The target is a bacterial DUF5615 domain-containing protein, or possibly one domain of it.

Target sequence: MLTIKEAGMLGATDTDHIALAKKEGRVIFTQDVDFLRLHAKGTEHCGIVYAQQQTPIGEIIRCLTLLHQILDYNDMQNHIEFL

Starting minibinder: QSSSSSAEELAKALKDFVKAAKELKKAAKKGEATEEQKRRVVDSFLRVLDVLLGPKWPPVTMASPENFLRNVAQ

Predicted structure:
Amino acid sequence: MLTIKEAGMLGATDTDHIALAKKEGRVIFTQDVDFLRLHAKGTEHCGIVYAQQQTPIGEIIRCLTLLHQILDYNDMQNHIEFL
Amino acid sequence: QSSSSSAEELAKALKDFVKAAKELKKAAKKGEATEEQKRRVVDSFLRVLDVLLGPKWPPVTMASPENFLRNVAQ
């Protein structure tokens, strides 16, 4: 059970998640502004896609589908897309 | 894989996501949502994205899923 760490202990858990995503070459989808802050501080990543808390799930799918038609993997490196 | 194979994968992934979402919603109404049910929702959603976006993008991961899960459970 990882409730305290899952509850967003800032810095430790978020930094671990970004590091793992970078190691695996994964784009991160999140609705947590803390990831935008980590980007602004210079943390490297393979792409972050941010959606506001109220974004319907269908819109997330549609926007990601369109986005991936426009941007390739290299375009996403260290880049943030706001849905 | 062929486009028909991808369509079959998408249909299955969507079915799995809808099922996991319905189960989470029912459990959440009773105050009985489990971490395993939440994990299944996130994992099945990410599989939908993997089918739609691959192979151009590697699989997407979700960080800090609390708000997403709340929206699914409504």

Every structure and binding outcome here comes from prediction, and nothing has been measured.

## Mutant 1: Ser44Thr

If we put Ser44Thr into the binder, predicted binding stays about the same. Position 44 sits in the binder's second helix, and neither serine nor threonine makes steady contact with the target. Our template, meaning the best design so far, remains the starting sequence.

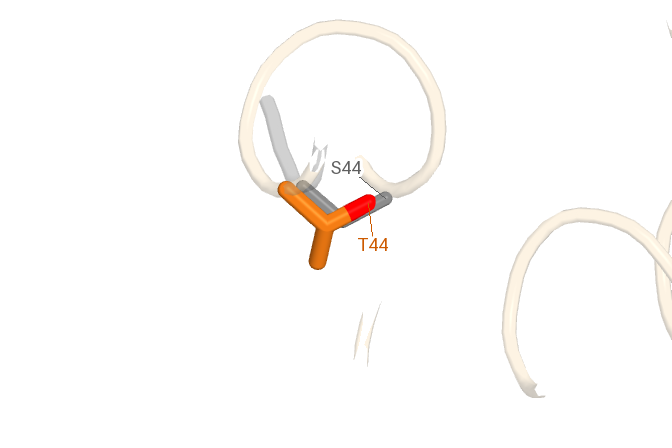
Ser44Thr, with the old side chain in gray and the new one in orange; target residues, blue in these close-ups, are too distant to appear. Only one of the repeated predictions is pictured each time, with dashes for its possible hydrogen bonds; the text follows the consensus of the predictions, so the two can differ.

## Mutant 2: Met62Val/Phe68Val

Set Met62Val/Phe68Val against the template, and the predicted advantage goes to the template, by a wide margin. On the binder's strand, Val62 still rests against target Phe29, as methionine does. In the third helix, Phe68 lies against target Ile57 and hydrogen-bonds through its backbone to target Gln31, whereas valine only grazes these residues and Phe29. Binder Leu49 also loses target Leu64. The smaller side chains probably underfill the interface, though we cannot divide the blame between them.

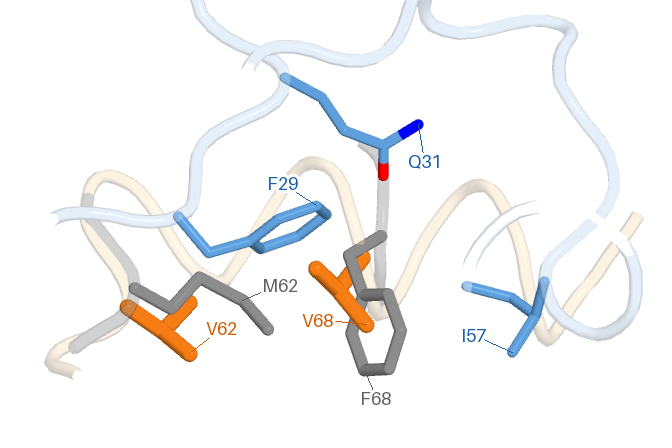
Met62Val/Phe68Val, with target Phe29, Gln31 and Ile57.

## Mutant 3: Glu35Asn

Glu35Asn is expected to leave binding much as it is. This removes a negative charge from the binder's second helix, at a position with no lasting target contact before or after. We keep the template.

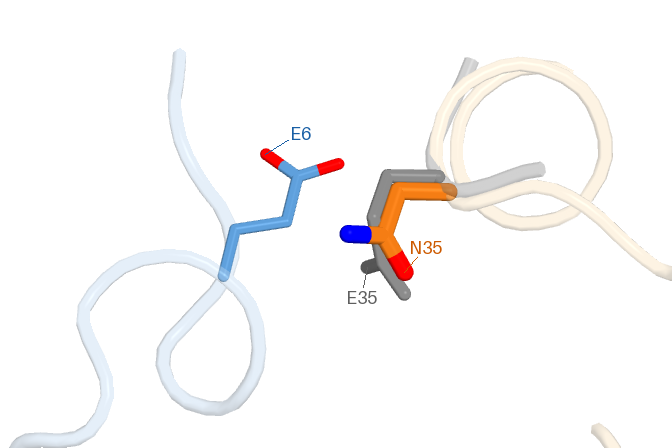
Glu35Asn, with target Glu6.

## Mutant 4: Met62Lys/Asn67Pro

With Met62Lys/Asn67Pro, we get a far weaker predicted binder. In the template, Met62 touches target Phe29, and Asn67 hydrogen-bonds to the backbone of target Gln53. The mutant cannot be placed reliably on the target, so we have no new contacts to read. Lysine brings charge to a hydrophobic contact, while proline removes the side-chain amide and may disturb the third helix. Either could be responsible.

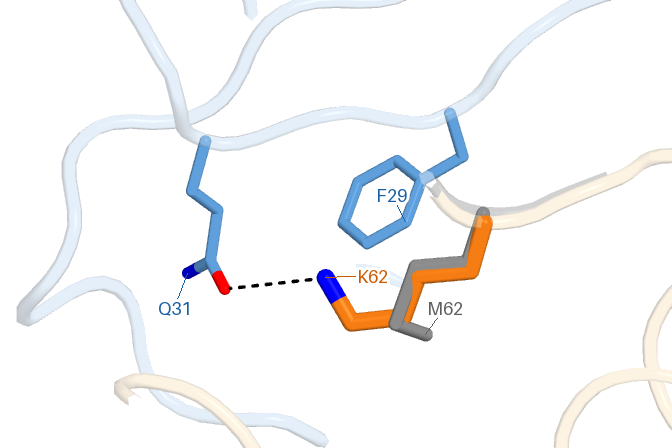
The Met62Lys edit, with target Phe29 and Gln31.

## Mutant 5: Leu49Arg

Now take Leu49Arg, which is predicted to bind far more weakly than the template. Leu49 extends from the binder's second helix to meet target Leu64. With arginine there, no trustworthy binding arrangement emerges. The likely problem is a long, charged side chain on a greasy surface, where it would have to shed water with little in return.

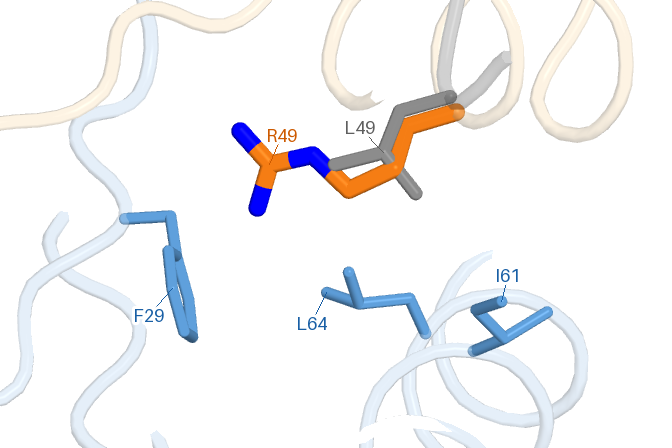
Leu49Arg, with target Phe29, Ile61 and Leu64.

## Mutant 6: Ala63Leu/Ser64Gly

After Ala63Leu/Ser64Gly, predicted binding is stronger. Ala63, on the binder's strand, touches target His17 and Phe35. Leucine keeps these contacts and the backbone hydrogen bonds to target Phe29 and Thr30, and it reaches further, to Ile18 and Ile28. Next door, glycine gives up serine's hydrogen bond to target Asp32. Binder Thr61 also loses its bond to His17, and binder Asn67 shifts from target Gln53 toward Gln31 and Asp32.

Filling a hydrophobic recess with leucine plausibly outweighs the lost polar contacts, but the edits arrive together, so that is an inference. We carry both forward as the new template.

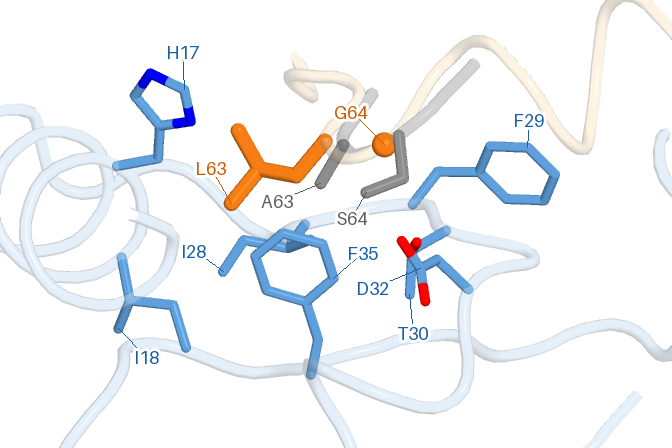
Ala63Leu/Ser64Gly, with target His17, Ile18, Ile28, Phe29, Thr30, Asp32 and Phe35.

## Mutant 7: Val18Ala

If we introduce Val18Ala, computed binding hardly moves. This position in the binder's first helix has no steady hold on the target with either side chain. Trimming it appears to be tolerated, and the template stands.

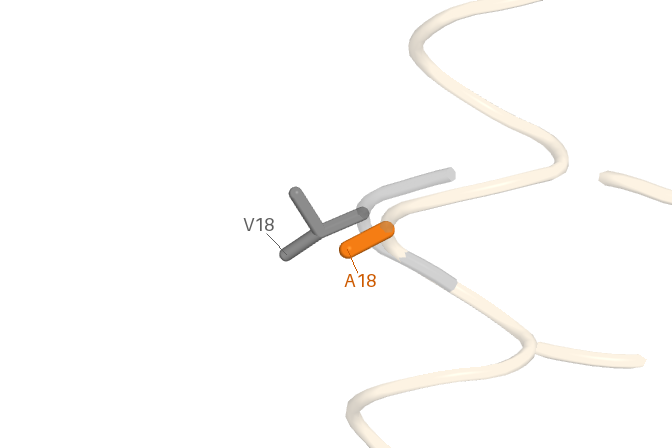
Val18Ala, with no target residue near enough to show.

## Mutant 8: Gly54Ala

Between Gly54Ala and the template, the prediction favors the mutant. Position 54 lies in the loop after the binder's second helix, and neither residue touches the target consistently, so contacts do not explain the gain. Alanine restricts the backbone more than glycine and might steady the loop that carries binder Lys56 and Trp57. Ala54 joins the template.

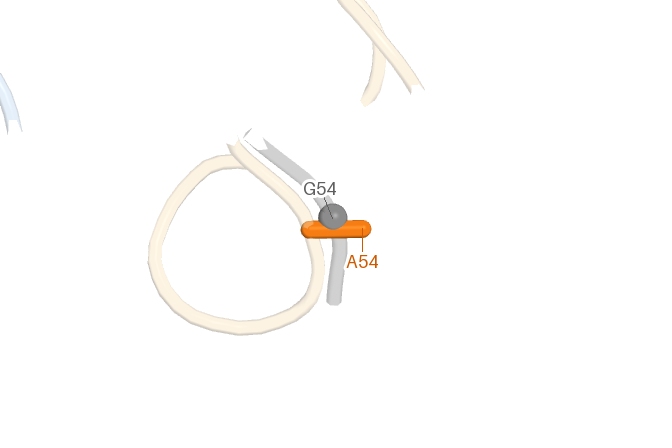
Gly54Ala, with no target residue close by.

## Mutant 9: Asn71Asp

We expect Asn71Asp to leave binding roughly unchanged. In the binder's third helix, Asn71 hydrogen-bonds to target Gln31 and the backbone of Thr55. Aspartate keeps Gln31 and trades Thr55 for Gln53 and the backbone of Gln54. Meanwhile, binder Phe45 loses target Ile61. This polar patch seems able to exchange partners without net benefit, and we stay with asparagine.

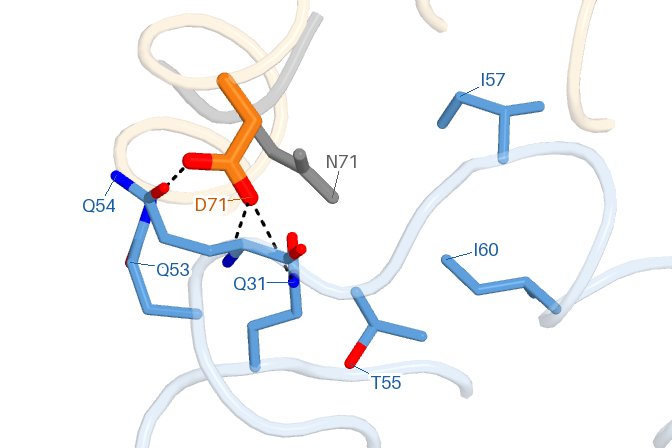
Asn71Asp, with target Gln31, Gln53, Gln54 and Thr55.

## Mutant 10: Trp57Met

The binder with Trp57Met comes out far weaker than the template in the prediction. From its loop, Trp57 nestles among target Val27, Val49, Leu67, His68 and Met76, and hydrogen-bonds to the backbone of Leu71. Methionine touches only target His68 and Asp72. It is hydrophobic, but that seems insufficient: it has neither the broad ring to fill this pocket nor the ring NH to donate a hydrogen bond.

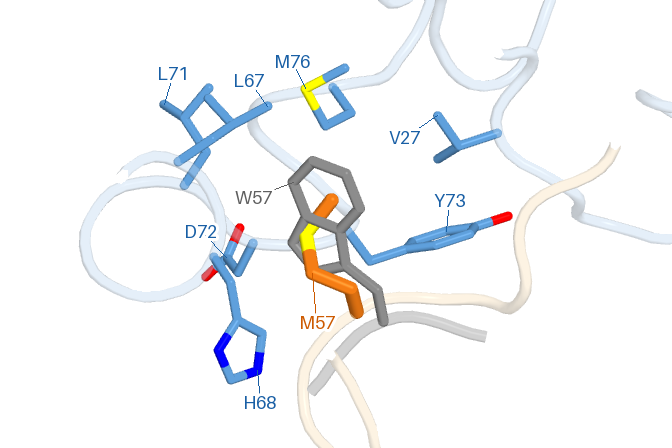
Trp57Met, with target Val27, Leu67, His68, Leu71, Asp72 and Met76.

## Mutant 11: Phe68Ile

Next is Phe68Ile, which is modelled as binding much more weakly. In the current template, Phe68 lies against target Phe29 and Ile57. Isoleucine keeps both and even adds Gln31, although binder Asn67 loses its hydrogen bonds to target Gln53. The contacts alone hardly account for so large a drop. A flat aromatic ring may fit better here, and isoleucine, like the earlier valine, branches near the backbone, which suits a helix less well. Phe68 stays.

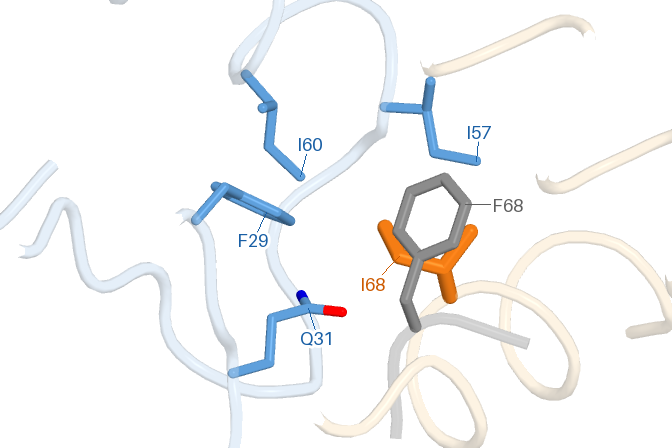
Phe68Ile, with target Phe29, Gln31, Ile57 and Ile60.

## Mutant 12: Gly64Ser/Asn67His

Following Gly64Ser/Asn67His, predicted binding is about the same. Serine restores the binder's hydrogen bond to target Asp32, which glycine only brushes. His67, like asparagine, touches target Gln31 and hydrogen-bonds to Gln53, while binder Phe45 and Phe68 both lose target Phe29. Gains and losses may cancel, and we adopt neither edit. The tie also hints that glycine is not essential to the gain in mutant 6, though histidine complicates the comparison.

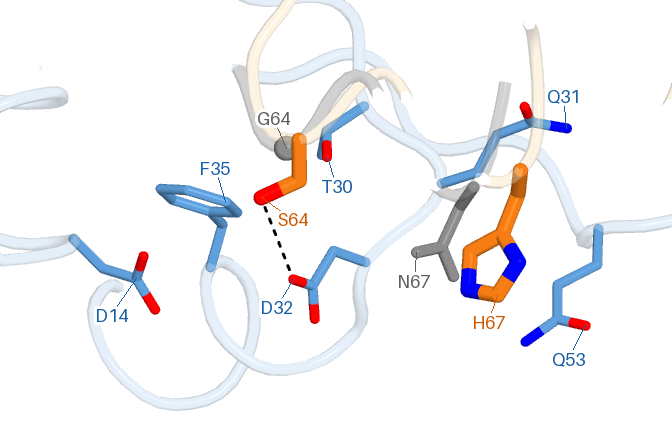
Gly64Ser/Asn67His, with target Gln31, Asp32, Phe35 and Gln53.

## Mutant 13: Thr61Glu

If Thr61Glu goes into the binder, binding is predicted to hold about level. Thr61 pairs its backbone with target Val27 and Phe29 and leans on Arg26 and Ile28. Glutamate loses Ile28 and brings a like charge near target Glu24, yet keeps Arg26 and the backbone pairing. That pairing is probably what counts most at this position. The template is unchanged.

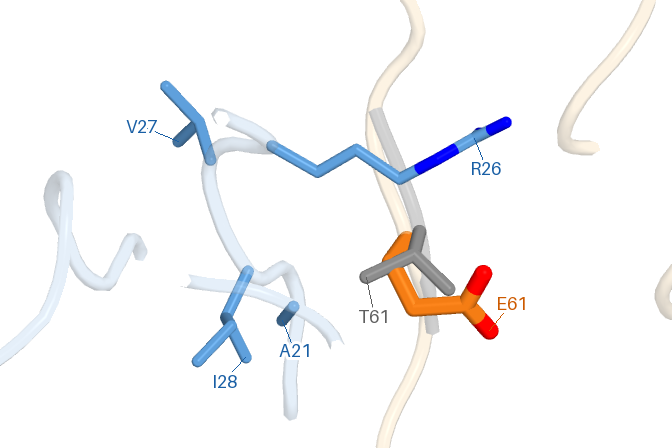
Thr61Glu, with target Ala21, Arg26, Val27 and Ile28.

## Mutant 14: Met62Lys

Compare Met62Lys alone with the template, and the template is far ahead in predicted binding. Lysine still lies against target Phe29, but binder Leu63 loses target Ile18, and binder Asn67 moves away from target Gln31 and Asp32. Lysine can mimic methionine's length, but its charged tip is probably costly in this hydrophobic setting. So this edit is damaging even without the proline of mutant 4, at least on this template.

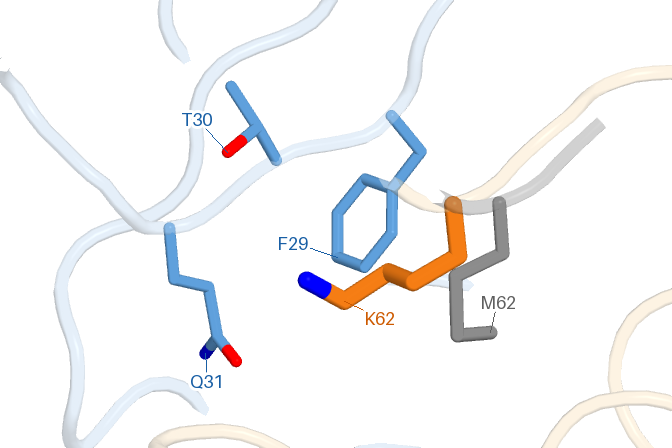
Met62Lys, with target Phe29, Thr30 and Gln31.

## Mutant 15: Trp57Asp

Trp57Asp is expected to weaken binding sharply. Aspartate touches only target Tyr73, abandoning tryptophan's pocket and its hydrogen bond to target Leu71. The neighbors suffer too: binder Lys56 loses target Gln69 and Asp72, and binder Val60 loses target Phe29. With both a nonpolar and a charged replacement faring badly, tryptophan's size and shape look like the anchor for this loop, and we retain it.

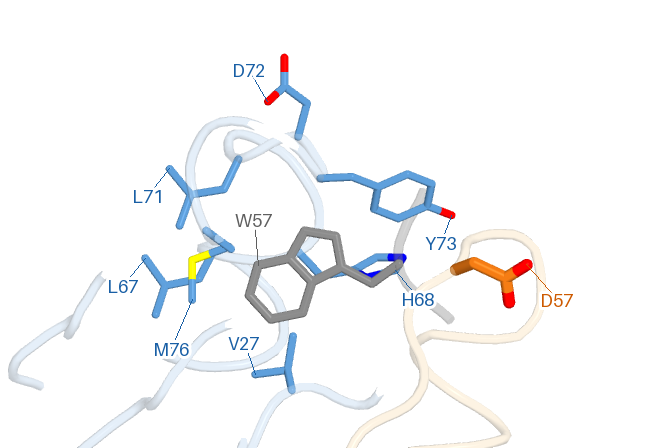
Trp57Asp, with target Val27, Leu67, His68, Leu71, Tyr73 and Met76.

## Mutant 16: Asp50Asn

With Asp50Asn, we have a stronger predicted binder than the template. Neither residue makes steady target contact from this spot in the binder's second helix, but nearby Leu53 now settles against target Leu64. Removing the charge may let the helix sit more snugly, although any such effect is indirect. We take Asn50 into the template.

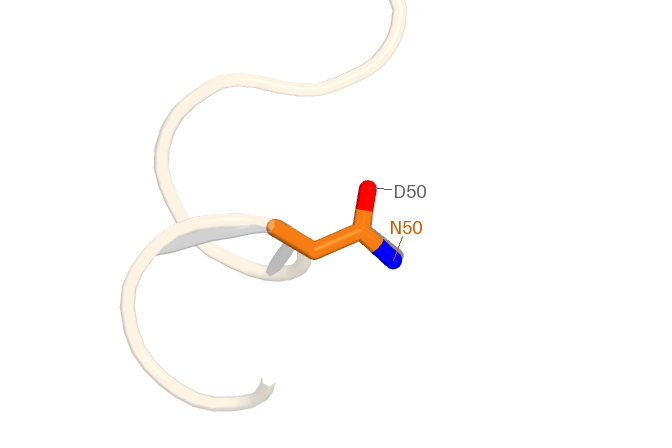
Asp50Asn, with no target residue within drawing range.

## Mutant 17: Leu49Ile/Val72Pro

Consider Leu49Ile/Val72Pro, which is computed to bind far more weakly than the template. Ile49 keeps leucine's contact with target Leu64. Val72 rests on target Ile57, which proline scarcely reaches, and binder Asn67 loses contact with target Gln31 and Asp32. Proline may distort the third helix, but isoleucine's different shape could also contribute. Neither edit is kept.

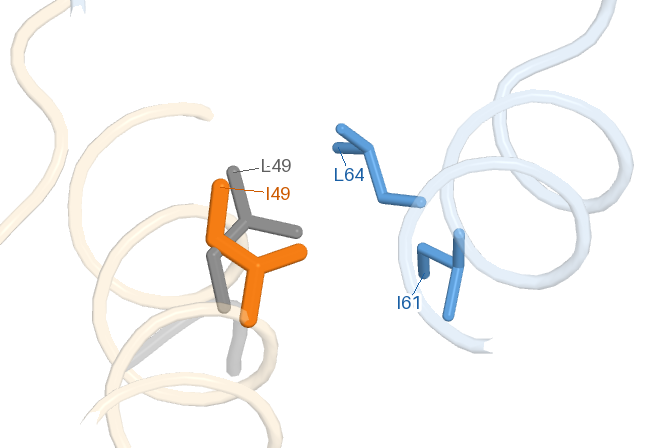
The Leu49Ile edit, with target Ile61 and Leu64.

## What this target wants

The best design overall is mutant 16, carrying Asp50Asn/Gly54Ala/Ala63Leu/Ser64Gly. Its modelled interface is confident, and its predicted binding is far better than that of the starting design.

Final sequence: QSSSSSAEELAKALKDFVKAAKELKKAAKKGEATEEQKRRVVDSFLRVLNVLLAPKWPPVTMLGPENFLRNVAQ

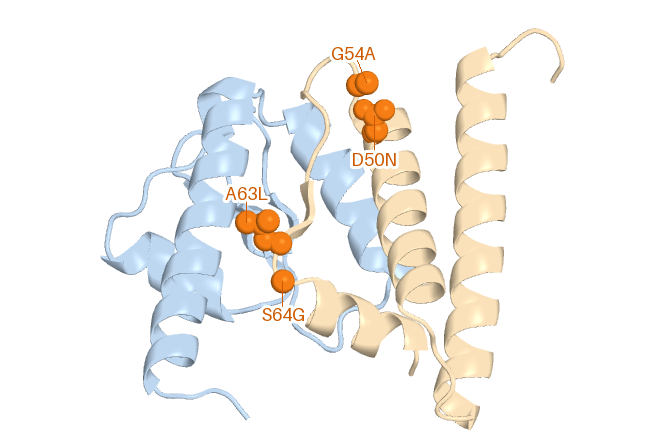
The final complex, with the target in pale blue, the binder in pale orange and the side chains that differ from the start as orange spheres.

The predictions favor well-fitted hydrophobic side chains around a paired strand. On the binder, they favor tryptophan at 57, filling the pocket by target Val27, Leu67 and Met76 while bonding to the backbone of Leu71. They favor methionine at 62 and phenylalanine at 68 against target Phe29, and leucine at 49 against target Leu64. Binder Phe17, Phe45 and Val72 cover target Ile57, though none is tested alone.

Along the strand, binder positions 61 and 63 supply backbone hydrogen bonds, and leucine at 63, introduced together with Gly64, reaches target Ile18 and Ile28. Just off the interface, alanine at 54 and neutral asparagine at 50 are preferred. Binder positions 67 and 71, facing target Gln31 and Gln53, accept the polar alternatives tried.

What the predictions discourage is charge at binder positions 49, 57 or 62, loss of the aromatic rings at 57 or 68 and, less certainly, proline in the third helix.